# Designing a minibinder against a Kribbella recombinase family protein

Target, a recombinase family protein from Kribbella: MKLVHGDIMEIREKQKPYVAVYIRELPMMSASDFRRARDGLIRFGQSRGLKVDDIFEEKLESVPDAFTQMIAKLQAVKGNVLIIPGVHHLTGLGNHPMEVLAAFHSYGIEILIAGHVE

Starting design, a 67-residue minibinder: SPSLFQVAARLFLRDLARRAPPEARPLVEEARRAAERGDLAGFRRVLRVAHRRFGPDNPGFRAVFLQ

Co-folded model of the target and the binder:
Amino acid sequence: MKLVHGDIMEIREKQKPYVAVYIRELPMMSASDFRRARDGLIRFGQSRGLKVDDIFEEKLESVPDAFTQMIAKLQAVKGNVLIIPGVHHLTGLGNHPMEVLAAFHSYGIEILIAGHVE
Amino acid sequence: SPSLFQVAARLFLRDLARRAPPEARPLVEEARRAAERGDLAGFRRVLRVAHRRFGPDNPGFRAVFLQ
Repeated sequence: MKLVHGDIMEIREKQKPYVAVYIRELPMMSASDFRRARDGLIRFGQSRGLKVDDIFEEKLESVPDAFTQMIAKLQAVKGNVLIIPGVHHLTGLGNHPMEVLAAFHSYGIEILIAGHVE
Repeated sequence: SPSLFQVAARLFLRDLARRAPPEARPLVEEARRAAERGDLAGFRRVLRVAHRRFGPDNPGFRAVFLQ
């Protein structure tokens, strides 16, 4: 996009991204651990000026049910951000997390990894 | 080029097919066909059936739904 003074600022201010959280319940995770991690992702988004619109929770033994519901939503809206706790939450789709990340990127979805920054 | 759903489904089904008992293979193929045509609802439905029918007696197959 070519920069035009003022137009870029208005476009960015009016284009509020759709923000999704995806988090899996893992076998070693207590219910309180899961809630704490989920709430942490919401706070992670807030710290970056993002308001989470939907939370997709993959319950134990439900992979890939919530993931596919999330994909349906992300494909239906534009300007998307996806927040996940770590790439290991994507391994339920097999041992190719880089291919999944590349696909998200090619669809213009920004992936934020809450634990990655450390 | 494949859609995001098709990429995700292909990766999941590779693991599932590898661990599927012979009796579950027709359902795995049905899920693959649903994914190829972009049928998200069909894909989810077939996988729920497969998990329910074959998971209890096949720990390796069940484990794919825990990954």

All structures and binding effects described here are computed estimates and would need to be confirmed by experiment.

## 1. L11V

The L11V edit is predicted to hurt binding relative to the parent, the best design so far, which here is the starting sequence. Binder L11, in helix 1, only grazes target L93, G94, E99 and V100. With valine, the complex cannot be modelled reliably. The shorter side chain may fall short of the target, and its β-branching is less suited to a helix.

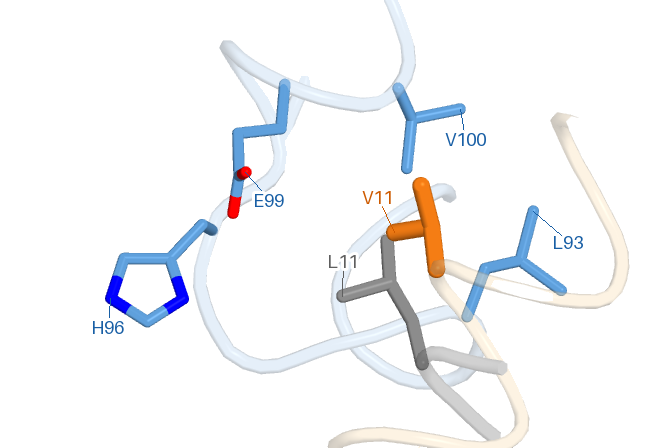
The L11V edit near target L93, H96, E99 and V100, with the old side chain gray, the new one orange and target residues blue. Dashes in these pictures mark polar contacts in a single prediction; the text follows the consensus of the predictions, so the two can differ.

## 2. R62A

In complex with the target, R62A is predicted to reduce affinity. Binder R62, in helix 4, lies against target E61 and forms a salt bridge with it. Alanine offers neither the reach nor the charge, which probably explains the loss, although the variant's placement is too uncertain to show this.

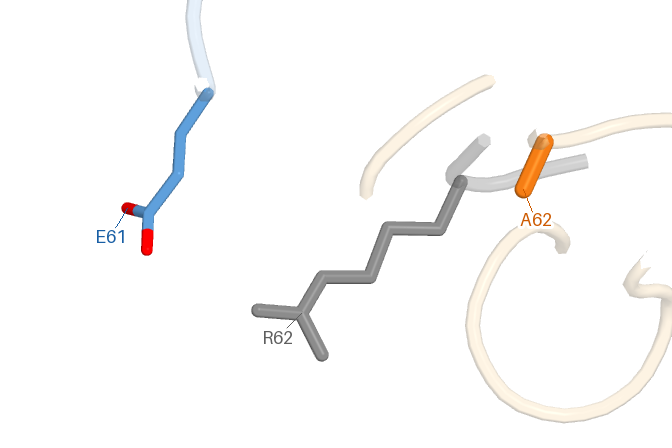
The R62A edit beside target E61.

## 3. L4A

Versus the parent, the L4A variant is predicted to be by far the weaker binder. Binder L4, in helix 1, nestles among target I71, A103, F104 and Y107, and its backbone hydrogen-bonds to Y107. No dependable binding arrangement emerges with alanine. Its methyl group presumably leaves much of this hydrophobic pocket empty.

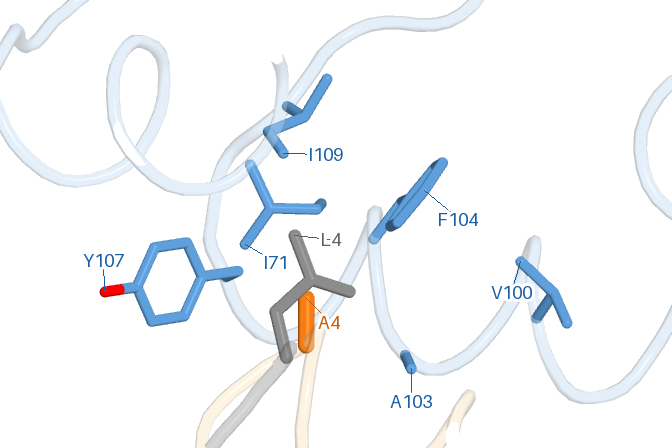
The L4A edit among target I71, A103, F104 and Y107.

## 4. R44L

The R44L variant is predicted to be a stronger binder than the parent. Binder R44, in helix 3, forms a salt bridge with target D65 and rests against T68 and Q69. Leucine gives up the bridge and lies against D65 and T68. Binder L11 gains contact with target V100, and binder L47 and R48 with target V63, while binder F43 and L66 lose target T68 and L60, respectively.

An exposed salt bridge often contributes little, because water competes for both charges. Compact nonpolar packing appears to be worth more here. R44L is carried forward into the new parent.

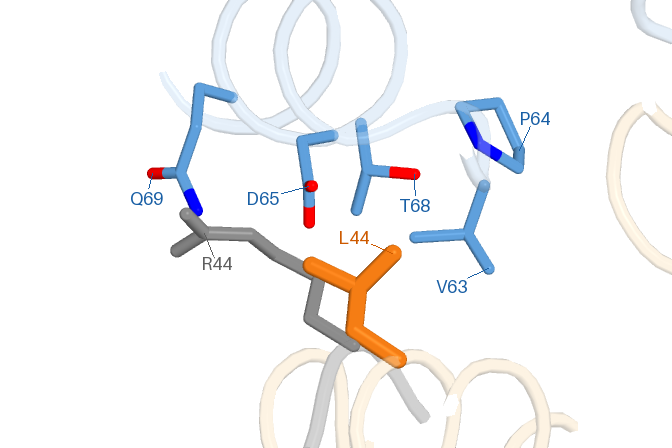
The R44L edit near target D65, T68 and Q69.

## 5. V64Y

The V64Y edit is predicted to be neutral for binding. Binder V64, in helix 4, just brushes target G92. Tyrosine reaches target G94, lying against it and hydrogen-bonding to its backbone. The added contacts bring no clear gain, perhaps because they only repay the cost of taking polar groups out of water. The parent keeps valine.

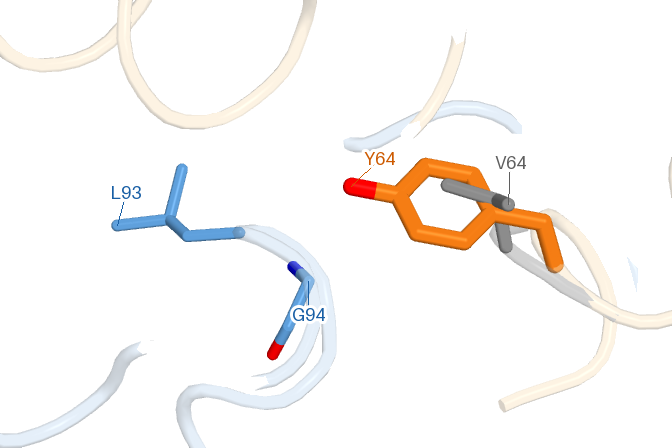
The V64Y edit near target L93 and G94.

## 6. R18K

In the modelled complex, R18K leaves affinity about the same. Neither arginine nor lysine at this helix 1 position holds a lasting contact with the target, and the charge is conserved. A hydrogen bond appears between binder S3 and target Q75, without evident benefit. The edit is not kept.

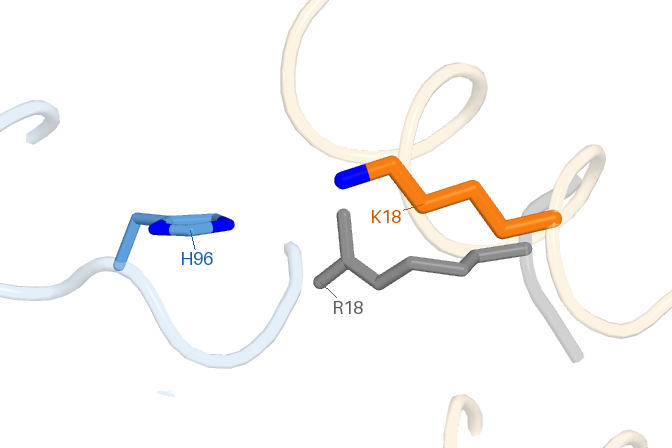
The R18K edit, with target H96.

## 7. S3H

Compared with the parent, the S3H variant is probably the weaker binder, according to the prediction. Binder position 3, in the loop before helix 1, only skims target Q75 with either side chain, and binder F5 gains contact with target I71. These contacts do not explain the decline.

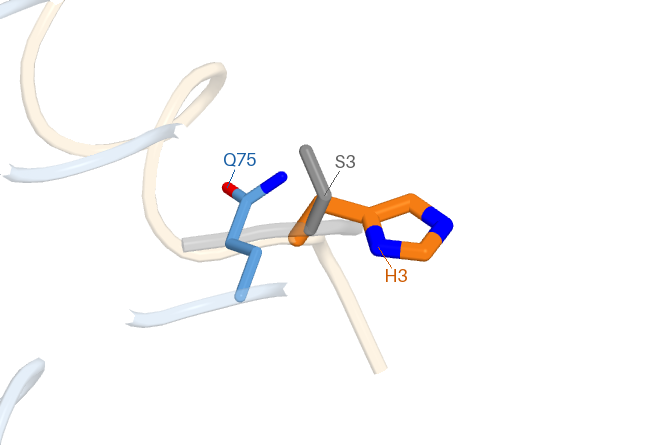
The S3H edit beside target Q75.

## 8. R14K

The R14K variant is computed to bind about as well as the parent. Binder R14, in helix 1, forms a salt bridge with target E99, whereas lysine makes only glancing contact with target H96. This particular bridge therefore seems dispensable, at least while the positive charge remains. Arginine stays.

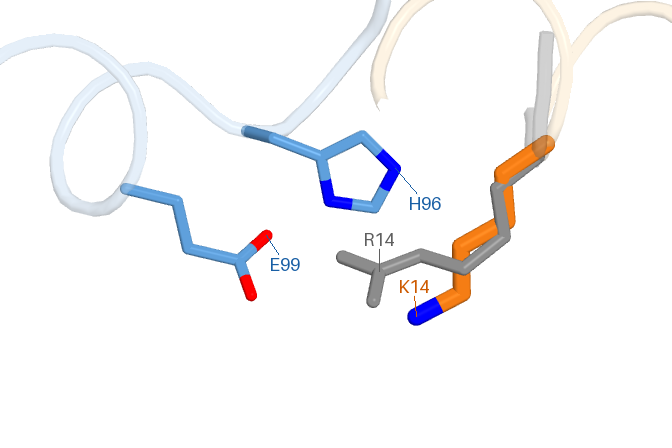
The R14K edit near target H96 and E99.

## 9. L44N

The L44N edit is expected to hurt binding. Asparagine replaces the binder leucine's packing against target D65 and T68 with hydrogen bonds to both, and still rests against T68. The backbone of binder L4 gains a hydrogen bond to target Y107, but binder F5 loses target T68.

Both arginine and asparagine make polar contacts from position 44, and both fare worse than leucine. The site seems to reward nonpolar cover despite its polar partners.

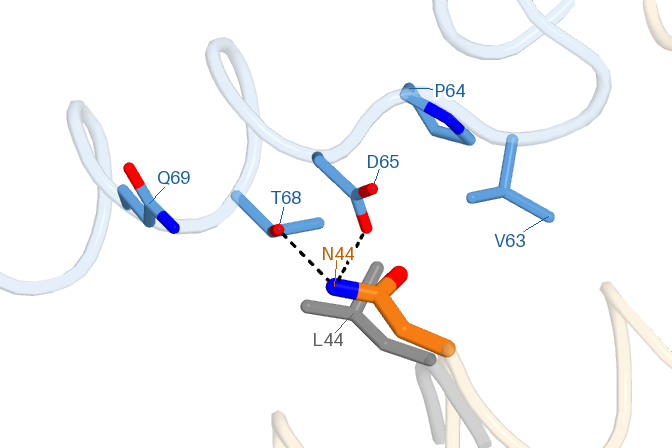
The L44N edit near target D65 and T68.

## 10. R18F

For the binder in complex with the target, R18F is predicted to be affinity-neutral. Like arginine, phenylalanine finds no persistent partner on the target. Hydrophobic bulk needs a surface to cover, and in this parent, binder position 18 apparently reaches none. The edit is not kept.

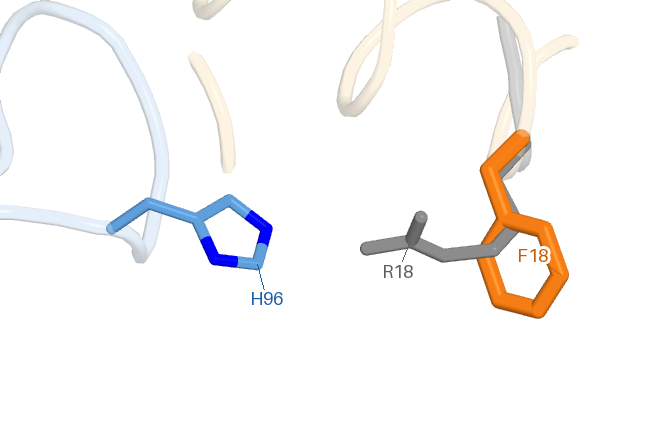
The R18F edit, with target H96.

## 11. L11R

Versus the parent, the L11R variant is predicted to be an about equally good binder. In this parent, binder L11 lies against target E99 and V100. Arginine instead rests on target H96 and forms a salt bridge with E99, while binder R14 loses its own bridge to that glutamate. Binder F5 also gains contact with target I71.

In effect, E99 exchanges one arginine for another. Together with L11V, this suggests that length matters more than hydrophobicity at position 11. Leucine is retained.

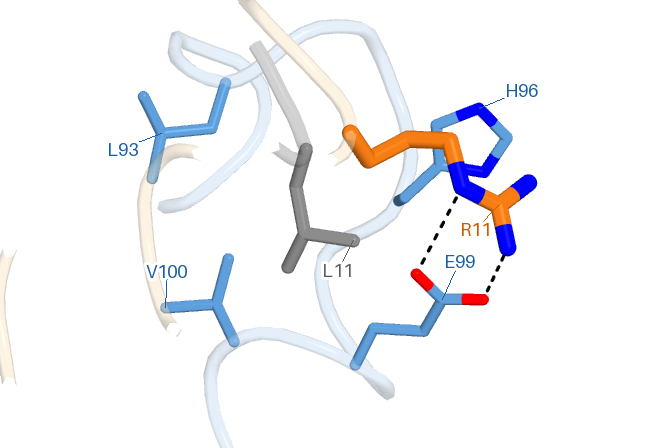
The L11R edit near target H96, E99 and V100.

## 12. D15K

The D15K variant is predicted to bind more strongly than the parent. Binder D15, in helix 1, rests against target G94. Lysine preserves that contact and adds a hydrogen bond to the backbone of target T91. Binder F65 also settles against target S62, forming a backbone-to-backbone hydrogen bond.

Lysine's long side chain can donate a hydrogen bond to a backbone carbonyl, which a charged aspartate cannot do, and this plausibly underlies the gain. D15K joins R44L in the parent.

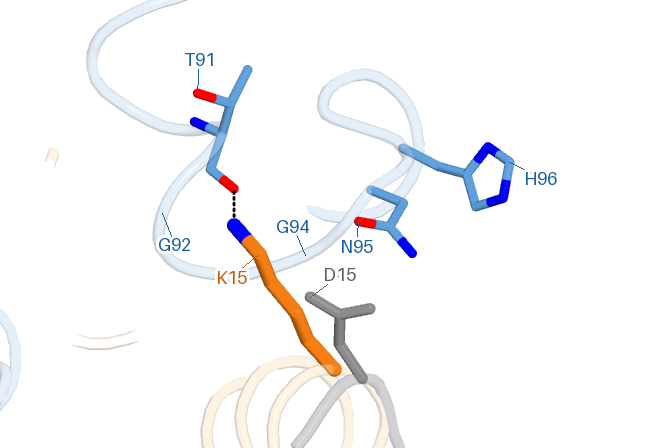
The D15K edit near target T91, G92, G94 and N95.

## 13. L47E

The L47E edit is predicted to hurt binding severely. Binder L47, in helix 3, covers target V63 and P64, and with glutamate the binder cannot be placed with any certainty. A carboxylate against these nonpolar residues would lose water without gaining a partner, and nearby target D65 might repel it.

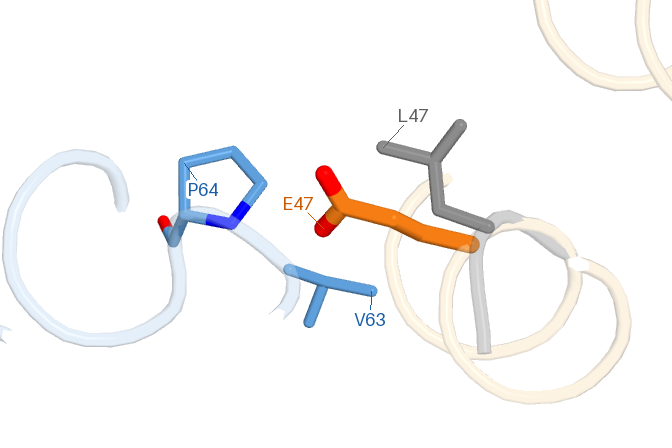
The L47E variant laid onto the parent's pose, beside target V63 and P64.

## 14. L4A

Made in the current parent, L4A is again predicted to reduce affinity greatly. Binder L4 now contacts target Q75 as well as I71, A103, F104 and Y107, and alanine once more yields no trustworthy model of the complex. The gains at positions 15 and 44 apparently cannot make up for an underfilled pocket.

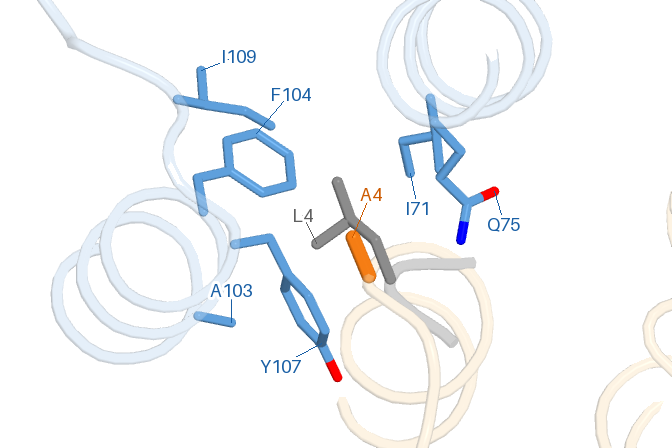
The L4A edit among target I71, Q75, A103, F104 and Y107.

## 15. H51K

Against the parent, the H51K variant is expected to be the weaker binder. Binder H51, in helix 3, both leans on target E61 and hydrogen-bonds to it. Lysine makes only a hydrogen bond to the E61 backbone, and binder R62 also stops packing against E61. Opposite charges do not guarantee a salt bridge, and the histidine ring seems to fit here better than a flexible chain.

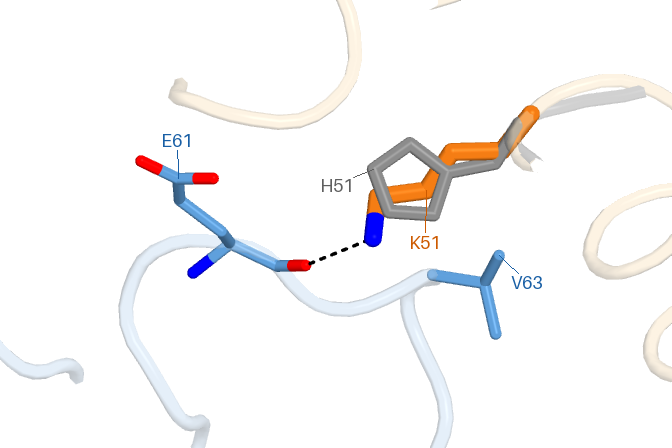
The H51K edit near target E61 and V63.

## 16. L4F

The L4F variant is computed to be a weaker binder than the parent. Phenylalanine keeps the binder leucine's contacts with target I71, Q75, A103, F104 and Y107, reaches I109 too, and forms a backbone hydrogen bond to Q75. The added contacts do not explain the loss. Possibly the rigid ring fits awkwardly, so that the pocket selects for shape as well as size.

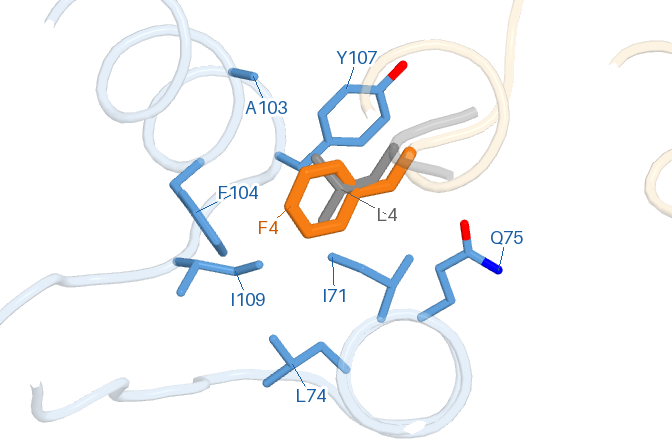
The L4F edit among target I71, Q75, F104, Y107 and I109.

## 17. A8M

The A8M edit is predicted to help binding greatly. Binder A8, in helix 1, scarcely reaches target F67. Methionine extends into a hydrophobic hollow formed by target F67, I71, V100, A103 and F104. Binder K15 gains a hydrogen bond to the backbone of target G94, and binder K15 and R18 both meet target N95. Binder L4 and F12 lose target A103 and L93, respectively.

The likely source of the gain is that a flexible nonpolar side chain fills space that alanine leaves vacant. A8M is carried forward.

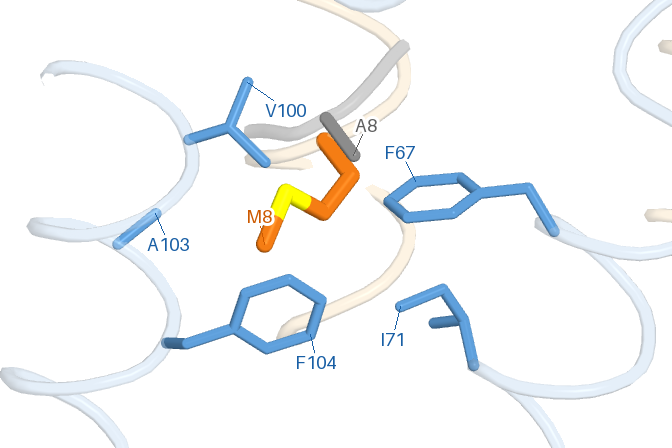
The A8M edit among target F67, I71, V100, A103 and F104.

## 18. L4G

In the complex, L4G is predicted to lower affinity sharply. Binder L4 sits against target I71, Q75, F104 and Y107, with a backbone hydrogen bond to Q75. Glycine leaves the binding arrangement unresolved. It removes the whole side chain and may loosen the start of helix 1, and the neighboring M8 does not appear to compensate. The parent stands.

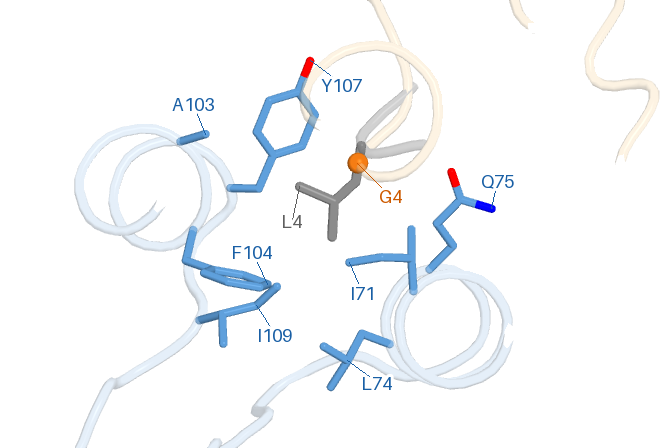
The L4G variant laid onto the parent's pose, among target I71, Q75, F104 and Y107.

## The final design

The best design overall combines A8M, D15K and R44L: SPSLFQVMARLFLRKLARRAPPEARPLVEEARRAAERGDLAGFLRVLRVAHRRFGPDNPGFRAVFLQ

Its interface is modelled with confidence, and it is predicted to bind far better than the starting design.

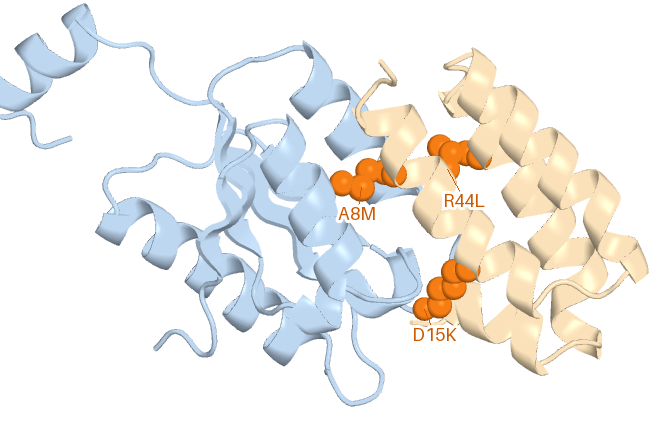
The final complex, with the target pale blue, the binder pale orange and side chains that differ from the start as orange spheres.

## What this target wants from a binder

The predictions favor well-fitted nonpolar side chains at the core of the interface. In binder helix 1, leucine at position 4 and methionine at position 8 fill the hydrophobic surface around target I71 and F104. In helix 3, leucine at position 44 covers target D65 and T68, and leucine at position 47 covers target V63 and P64.

Around this core, they favor lysine at binder position 15 to reach the target backbone at T91 and G94, and histidine at 51 and arginine at 62 to engage target E61. Binder position 11 appears to need a long side chain, either leucine or arginine. Positions 14, 18 and 64 tolerate the edits tried, although binder R18 contacts target N95 in the final design and may be less free there.

The predictions argue against shrinking binder residue 4, 11 or 62, against phenylalanine at 4, histidine at 3 or lysine at 51, and against polar side chains at 44 or a negative charge at 47. Extra hydrogen bonds and salt bridges are not dependable gains here, and the largest predicted improvement comes with filling a vacant hydrophobic hollow.